Designing a nanobody against a LytTR family regulator

The target is a LytTR family transcriptional regulator from Chitinophagaceae, possibly a single domain of it. The site consists mostly of strands, with adjoining loops, and mixes aromatic, aliphatic and polar side chains.

Target sequence: MFTANQHFFAMSDIKKTYLFIKSDYKLIKINLSEVLYLSGLKDYTQIYLKGKASPLTTLQNLKEFETKLPKDDFVRVHRSYIVAMEQVDYISRNEITIGTNHIPIGNSFRAGLDEVIQKNS

Starting nanobody: QVQLVESGGGLVQPGGSLRLSCAASGITGDIQYMGWYRQAPGKQRELVARSFYGGDTYYADSVKGRFTISRDNDKSTVYLQMNSLKPEDTAVYYCNIRYLDLAIINFYDSWGQGTQVTVSS

A model of the two together, with the target as the first chain:
Amino acid sequence: MFTANQHFFAMSDIKKTYLFIKSDYKLIKINLSEVLYLSGLKDYTQIYLKGKASPLTTLQNLKEFETKLPKDDFVRVHRSYIVAMEQVDYISRNEITIGTNHIPIGNSFRAGLDEVIQKNS
Amino acid sequence: QVQLVESGGGLVQPGGSLRLSCAASGITGDIQYMGWYRQAPGKQRELVARSFYGGDTYYADSVKGRFTISRDNDKSTVYLQMNSLKPEDTAVYYCNIRYLDLAIINFYDSWGQGTQVTVSS
Repeated sequence: MFTANQHFFAMSDIKKTYLFIKSDYKLIKINLSEVLYLSGLKDYTQIYLKGKASPLTTLQNLKEFETKLPKDDFVRVHRSYIVAMEQVDYISRNEITIGTNHIPIGNSFRAGLDEVIQKNS
Repeated sequence: QVQLVESGGGLVQPGGSLRLSCAASGITGDIQYMGWYRQAPGKQRELVARSFYGGDTYYADSVKGRFTISRDNDKSTVYLQMNSLKPEDTAVYYCNIRYLDLAIINFYDSWGQGTQVTVSS
């Protein structure tokens, strides 16, 4: 019953649902469905989570997260921001709204964002 | 020890202008963003304008086209130019800076003590 096509299909459908993040000398498991957005500054990233007042801070830059996070589910929209598309409330001319948070859209990141929006329209 | 000193508030007639300043000292790491909040009596504090790392900005809908956030080239002072002021702009205006504190390797928000803006009608 196993064929190369069936095996290839199964592997291509697998997406990460969680990550382990080093923060405050601990490995912390985060469910990706709870992530609102990530913000970065230099080599540090803050991860904002549903229902949490304070973000997690970790020593990894946004570029590293861009390679780890499921593409199209998490989109780099600014040099300093990755957003979880599932959590977006609305997008206006130059910003994305997630709850009470206003996230800027960088000019060089607009095309990538528009592509994901089109795929889901 | 981070200190924020706000100035430029006062009493002004409708249609008038004010320029708020916020001078920061004691910041040891990079600034993620600088901005202005306001709080009118009996209301929740609201974000008015923010300047992000890299130069992008956010404005609340109620102030777009009337207010302009800017900063000095040396990155220690943020300004809010407020034009075409309305009675609804009456509030205490608070400077806010979010920065990376290199001593503890985490992000902090610092707040000014506020400056009163009163637009009399």

Numbering is sequential along each chain, without an antibody scheme. All structures and outcomes here are computed rather than measured, so real binding may differ. Each mutant is made from and compared with the baseline, the best design so far. Substitutions are always in the nanobody, whose binding loops are CDR1, CDR2 and CDR3.

What happens when Tyr53 to His and Tyr58 to Asp in CDR2 join Phe107 to Leu in CDR3? Computed binding goes down sharply. In the baseline, Tyr53 rests against target Leu41 and Arg79, Tyr58 against target Glu95 and His102, and Phe107 against target Leu41, Tyr44, Gln46 and Thr57. Shrinking all three may remove too much packing, but the mutant cannot be placed reliably, and no single substitution can be blamed.

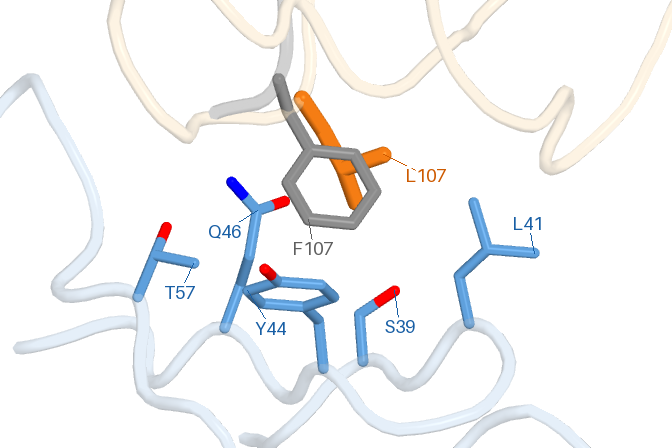
Phe107 to Leu is shown with the old side chain gray, the new one orange, and target Ser39, Leu41, Tyr44, Gln46 and Thr57 blue. These views use one predicted model apiece and draw its polar contacts as dashes; only those that persist from model to model count as bonds in the text.

How does Phe52 to Tyr in CDR2 fare? It is predicted to weaken binding. The ring still lies against target Tyr81 and Pro104 and gains a hydrogen bond to the backbone of target His102, but nanobody Gln32 loses its bond to target Gln46. Accommodating the hydroxyl may cost more than the new bond returns.

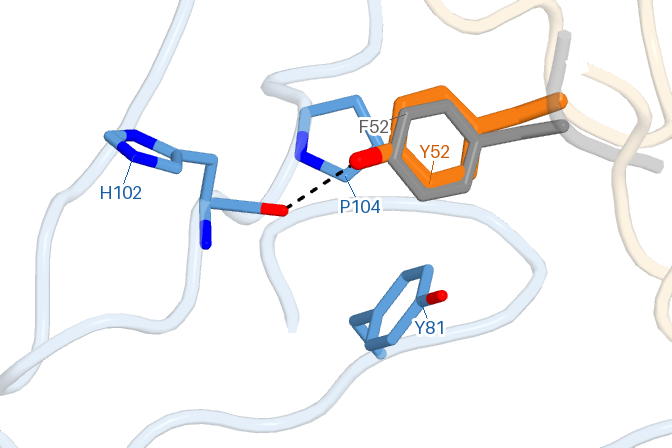
Phe52 to Tyr appears beside target Tyr81, His102 and Pro104.

What does Asp30 to Val do in CDR1? The modelled interface deteriorates greatly. Aspartate contacts target Leu41, which might seem a good partner for hydrophobic valine, yet the mutant has no dependable placement. That contact alone does not explain the loss.

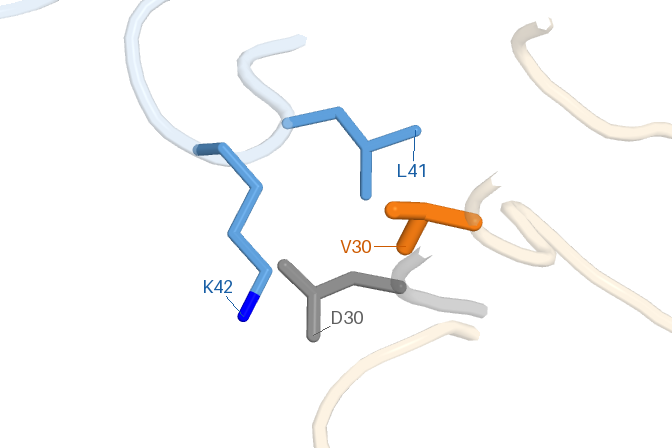
Asp30 to Val is drawn with target Leu41 and Lys42.

What follows from Phe107 to Ile in CDR3? Computed binding is about unchanged, and the baseline stays. Isoleucine keeps target Gln46 and reaches Pro55, giving up Leu41, Tyr44 and Thr57. Nanobody Tyr58, Arg98 and Asn106 lose hydrogen bonds, while Gln32 gains contacts with target Gly40 and Leu41, and Tyr53 with target Lys42. These shifts may offset one another.

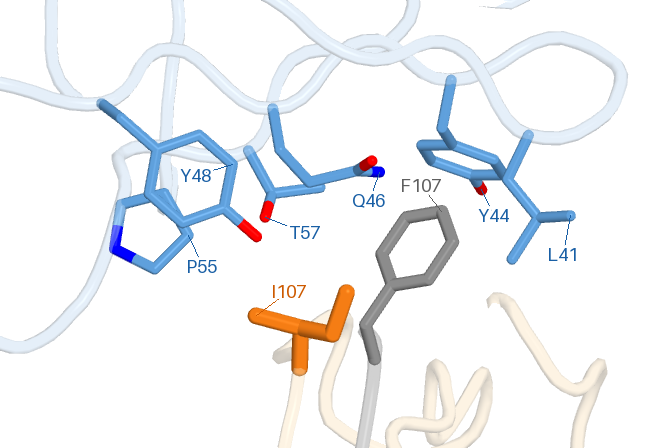
Phe107 to Ile is shown among target Leu41, Tyr44, Gln46, Tyr48, Pro55 and Thr57.

How do Tyr53 to Glu and Tyr58 to Thr in CDR2 combine with Leu102 to Met in CDR3? Together they are predicted to strengthen binding, and all enter the baseline. The Glu53 backbone hydrogen-bonds to target Arg79, Thr58 fits against target Glu95, His102 and Pro104, and Met102 grazes target Tyr44, where leucine had no lasting contact. Although nanobody Gln32 loses its bond to target Gln46, new hydrogen bonds link the nanobody's Tyr59 backbone to target Glu95 and His102, and its Asp61 to target Tyr90. The smaller threonine may let this stretch approach more closely, but its effect is not isolated.

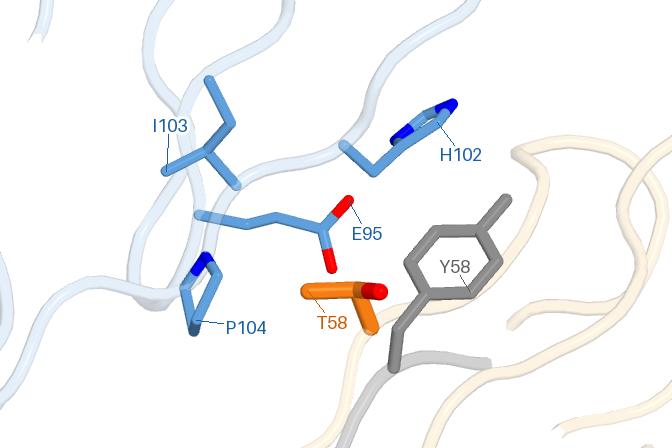
Tyr58 to Thr appears with target Glu95, His102, Ile103 and Pro104.

What is the effect of Ile105 to Pro in CDR3? Computed binding goes up, and proline joins the baseline. Both side chains lie against target Tyr44, but nanobody Leu100 now also reaches target Leu41 and Lys42. Proline restricts the backbone and may hold the loop in a shape that suits this surface.

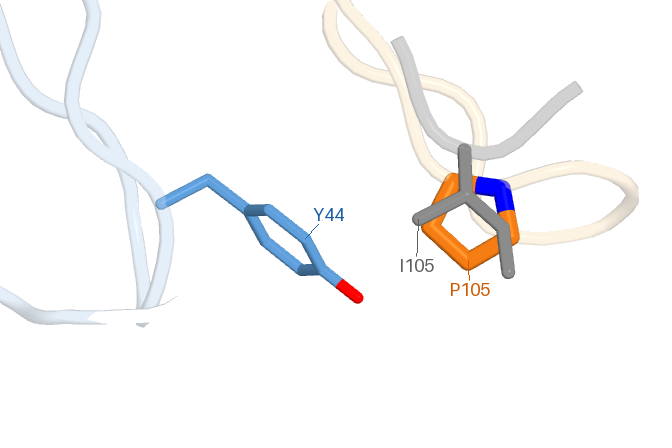
Ile105 to Pro is drawn beside target Tyr44.

Where does Glu53 to Trp in CDR2 lead? It is predicted to impair binding severely. Glutamate sits against target Arg79, whereas tryptophan only brushes it, and nanobody Asp30 loses contact with target Leu41. The bulky ring may fit poorly, and it removes a negative charge beside the positive arginine.

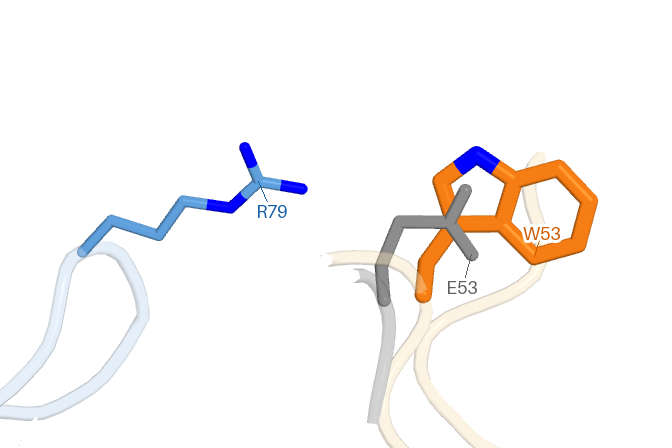
Glu53 to Trp is shown next to target Arg79.

What results from Gln32 to Glu in CDR1, Thr58 to Asp in CDR2 and Pro105 to Val in CDR3? Computed binding goes far down, leaving the nanobody's position uncertain. In the baseline, Gln32 skims target Ser39, Gln46 and their neighbors, Thr58 meets target Glu95, and Pro105 meets target Tyr44. Aspartate could repel Glu95 and valine could loosen the loop, though the effects cannot be separated.

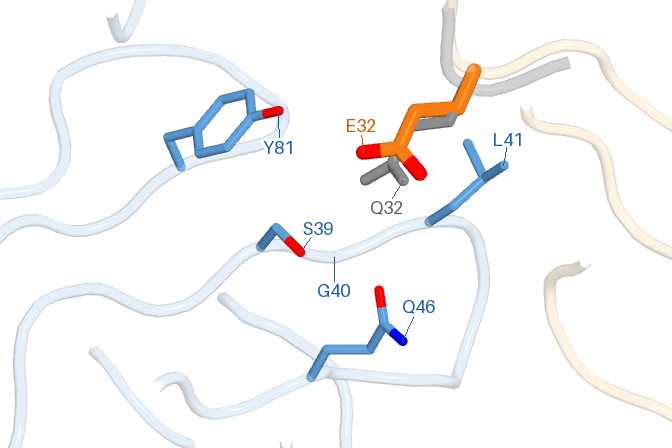
Gln32 to Glu, overlaid on the baseline pose, appears with target Ser39, Gly40, Leu41, Gln46 and Tyr81.

How does the design respond to Leu100 to Phe in CDR3? The modelled interface deteriorates markedly. Phenylalanine keeps target Leu41 and Tyr44 but loses Lys42, and nanobody Met102 comes away from target Tyr44. This patch seems to accommodate branched leucine more readily than a broad, flat ring.

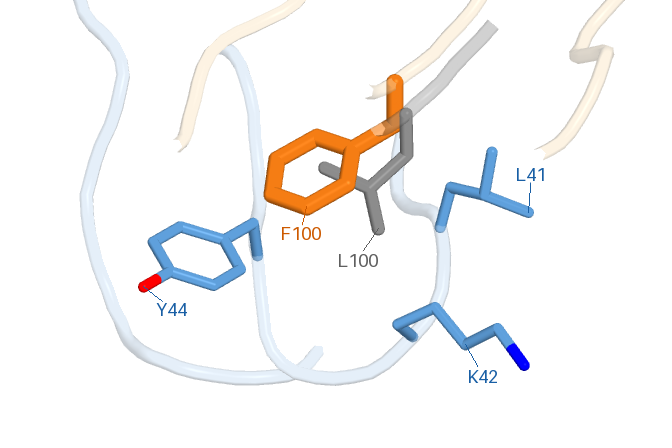
Leu100 to Phe is drawn with target Leu41, Lys42 and Tyr44.

What does Phe52 to Tyr in CDR2 do on the present baseline? Again it is predicted to weaken binding. The ring keeps target Tyr81 and Pro104 and bonds to the backbone of target His102, with no loss seen elsewhere. The contacts do not explain this, though stripping water from the hydroxyl could be costly in both mutants.

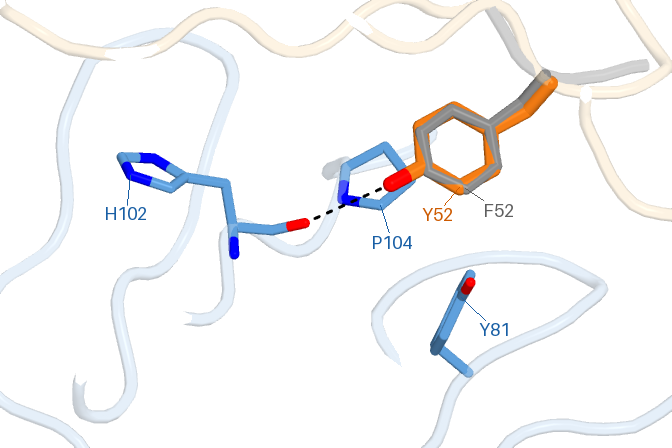
Phe52 to Tyr is shown with target Tyr81, His102 and Pro104.

What comes of Asp30 to Glu in CDR1, Phe52 to Thr in CDR2 and Arg98 to Phe in CDR3? They are predicted to impair binding greatly, and no reliable arrangement emerges. In the baseline, Asp30 forms a salt bridge with target Lys42, Phe52 covers target Tyr81 and Pro104, and Arg98 hydrogen-bonds to target Gln46. Lengthening the acid, losing the ring or removing the hydrogen bond donor could each contribute.

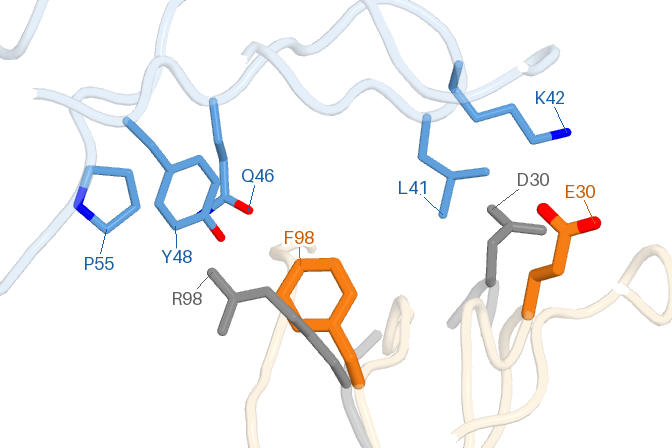
Arg98 to Phe and Asp30 to Glu, overlaid on the baseline pose, appear with target Leu41, Lys42, Gln46, Tyr48 and Pro55.

How does Asn106 to Ser in CDR3 turn out? Computed binding goes down. Asparagine hydrogen-bonds to target Thr57, while serine makes no persistent contact. Although also polar, it is probably too short to reach.

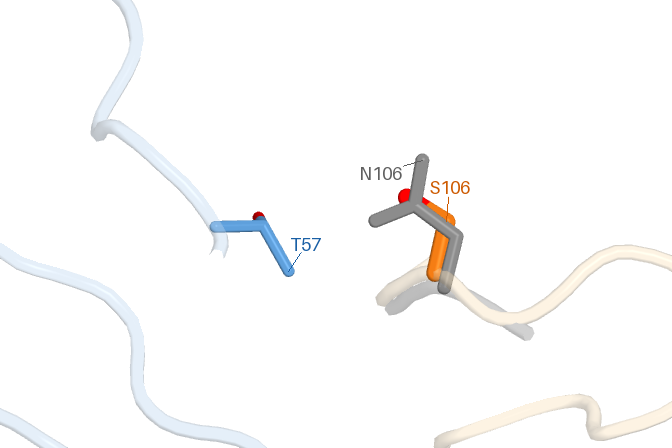
Asn106 to Ser is drawn beside target Thr57.

What happens with Phe107 to Thr in CDR3? It is predicted to weaken binding drastically. The ring's contacts with target Leu41, Tyr44, Gln46 and Thr57 vanish, threonine finds no steady partner, and the nanobody sits differently. Since isoleucine is tolerated in the starting design, hydrophobic bulk may matter more here than aromaticity.

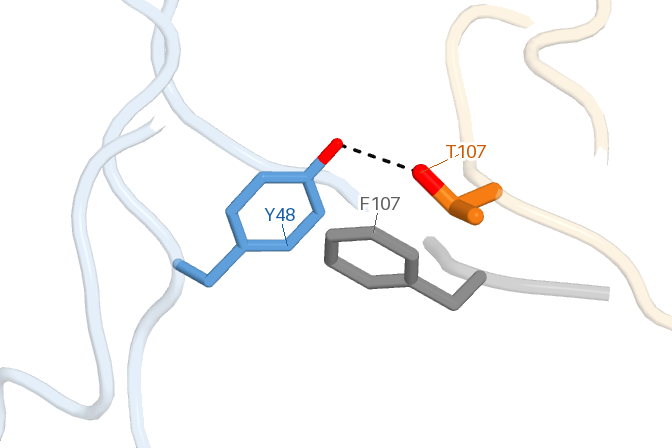
Phe107 to Thr is shown with target Tyr48, the baseline laid onto the mutant's pose.

How does Gln32 to Lys in CDR1 fare alongside Pro105 to Leu and Phe107 to Leu in CDR3? The modelled interface deteriorates, and the nanobody changes position. Lys32, like the glutamine, makes only glancing contacts. Residue 105 trades target Tyr44 for a backbone hydrogen bond to target Ser54, and Leu107 leaves the ring's former partners for target Tyr48. The new contacts apparently fail to make up for the old.

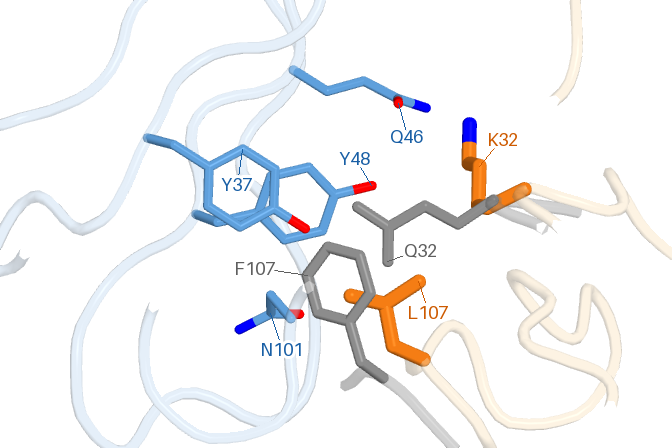
Phe107 to Leu and Gln32 to Lys appear with target Tyr37, Gln46, Tyr48 and Asn101, the baseline laid onto the mutant's pose.

What follows from Tyr33 to Ile in CDR1 with Leu100 to Gly and Phe107 to Leu in CDR3? Computed binding goes down steeply, with no trustworthy placement. In the baseline, Tyr33 only grazes target Tyr81, whereas Leu100 and Phe107 both press against target Leu41 and Tyr44. Trimming both may uncover that patch, though no substitution is tested alone.

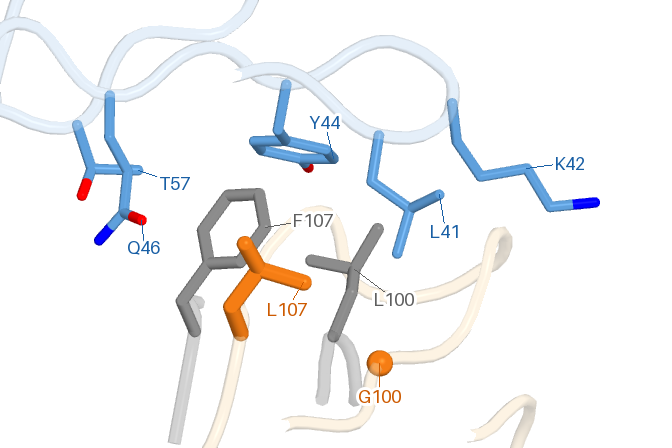
Phe107 to Leu and Leu100 to Gly, overlaid on the baseline pose, appear with target Leu41, Lys42, Tyr44, Gln46 and Thr57.

The best design overall carries Tyr53 to Glu, Tyr58 to Thr, Leu102 to Met and Ile105 to Pro. Its computed binding is far above that of the start, and its interface is modelled with moderate confidence.

Final nanobody: QVQLVESGGGLVQPGGSLRLSCAASGITGDIQYMGWYRQAPGKQRELVARSFEGGDTTYADSVKGRFTISRDNDKSTVYLQMNSLKPEDTAVYYCNIRYLDMAIPNFYDSWGQGTQVTVSS

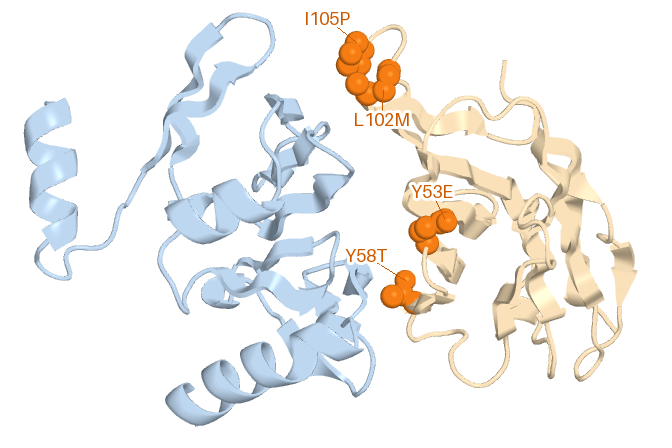
The final complex shows the target in pale blue, the nanobody in pale orange and the substituted side chains as orange spheres.

The predictions favor a hydrophobic CDR3 around target Leu41 and Tyr44: leucine at nanobody position 100, proline at 105 and a bulky nonpolar residue such as phenylalanine at 107. In CDR2 they favor Phe52 against target Tyr81 and Pro104. Glu53 beside target Arg79 and compact Thr58 beside target Glu95 and His102 are supported as a group with Met102. Polar links complete the modelled interface, including those from nanobody Asp30, Arg98 and Asn106 to target Lys42, Gln46 and Thr57, respectively.

The predictions argue against valine at nanobody position 30, tyrosine at 52, tryptophan at 53, phenylalanine at 100, serine at 106 and threonine at 107. They favor side chains matched in shape and reach over simply adding a larger ring or another hydrogen bond.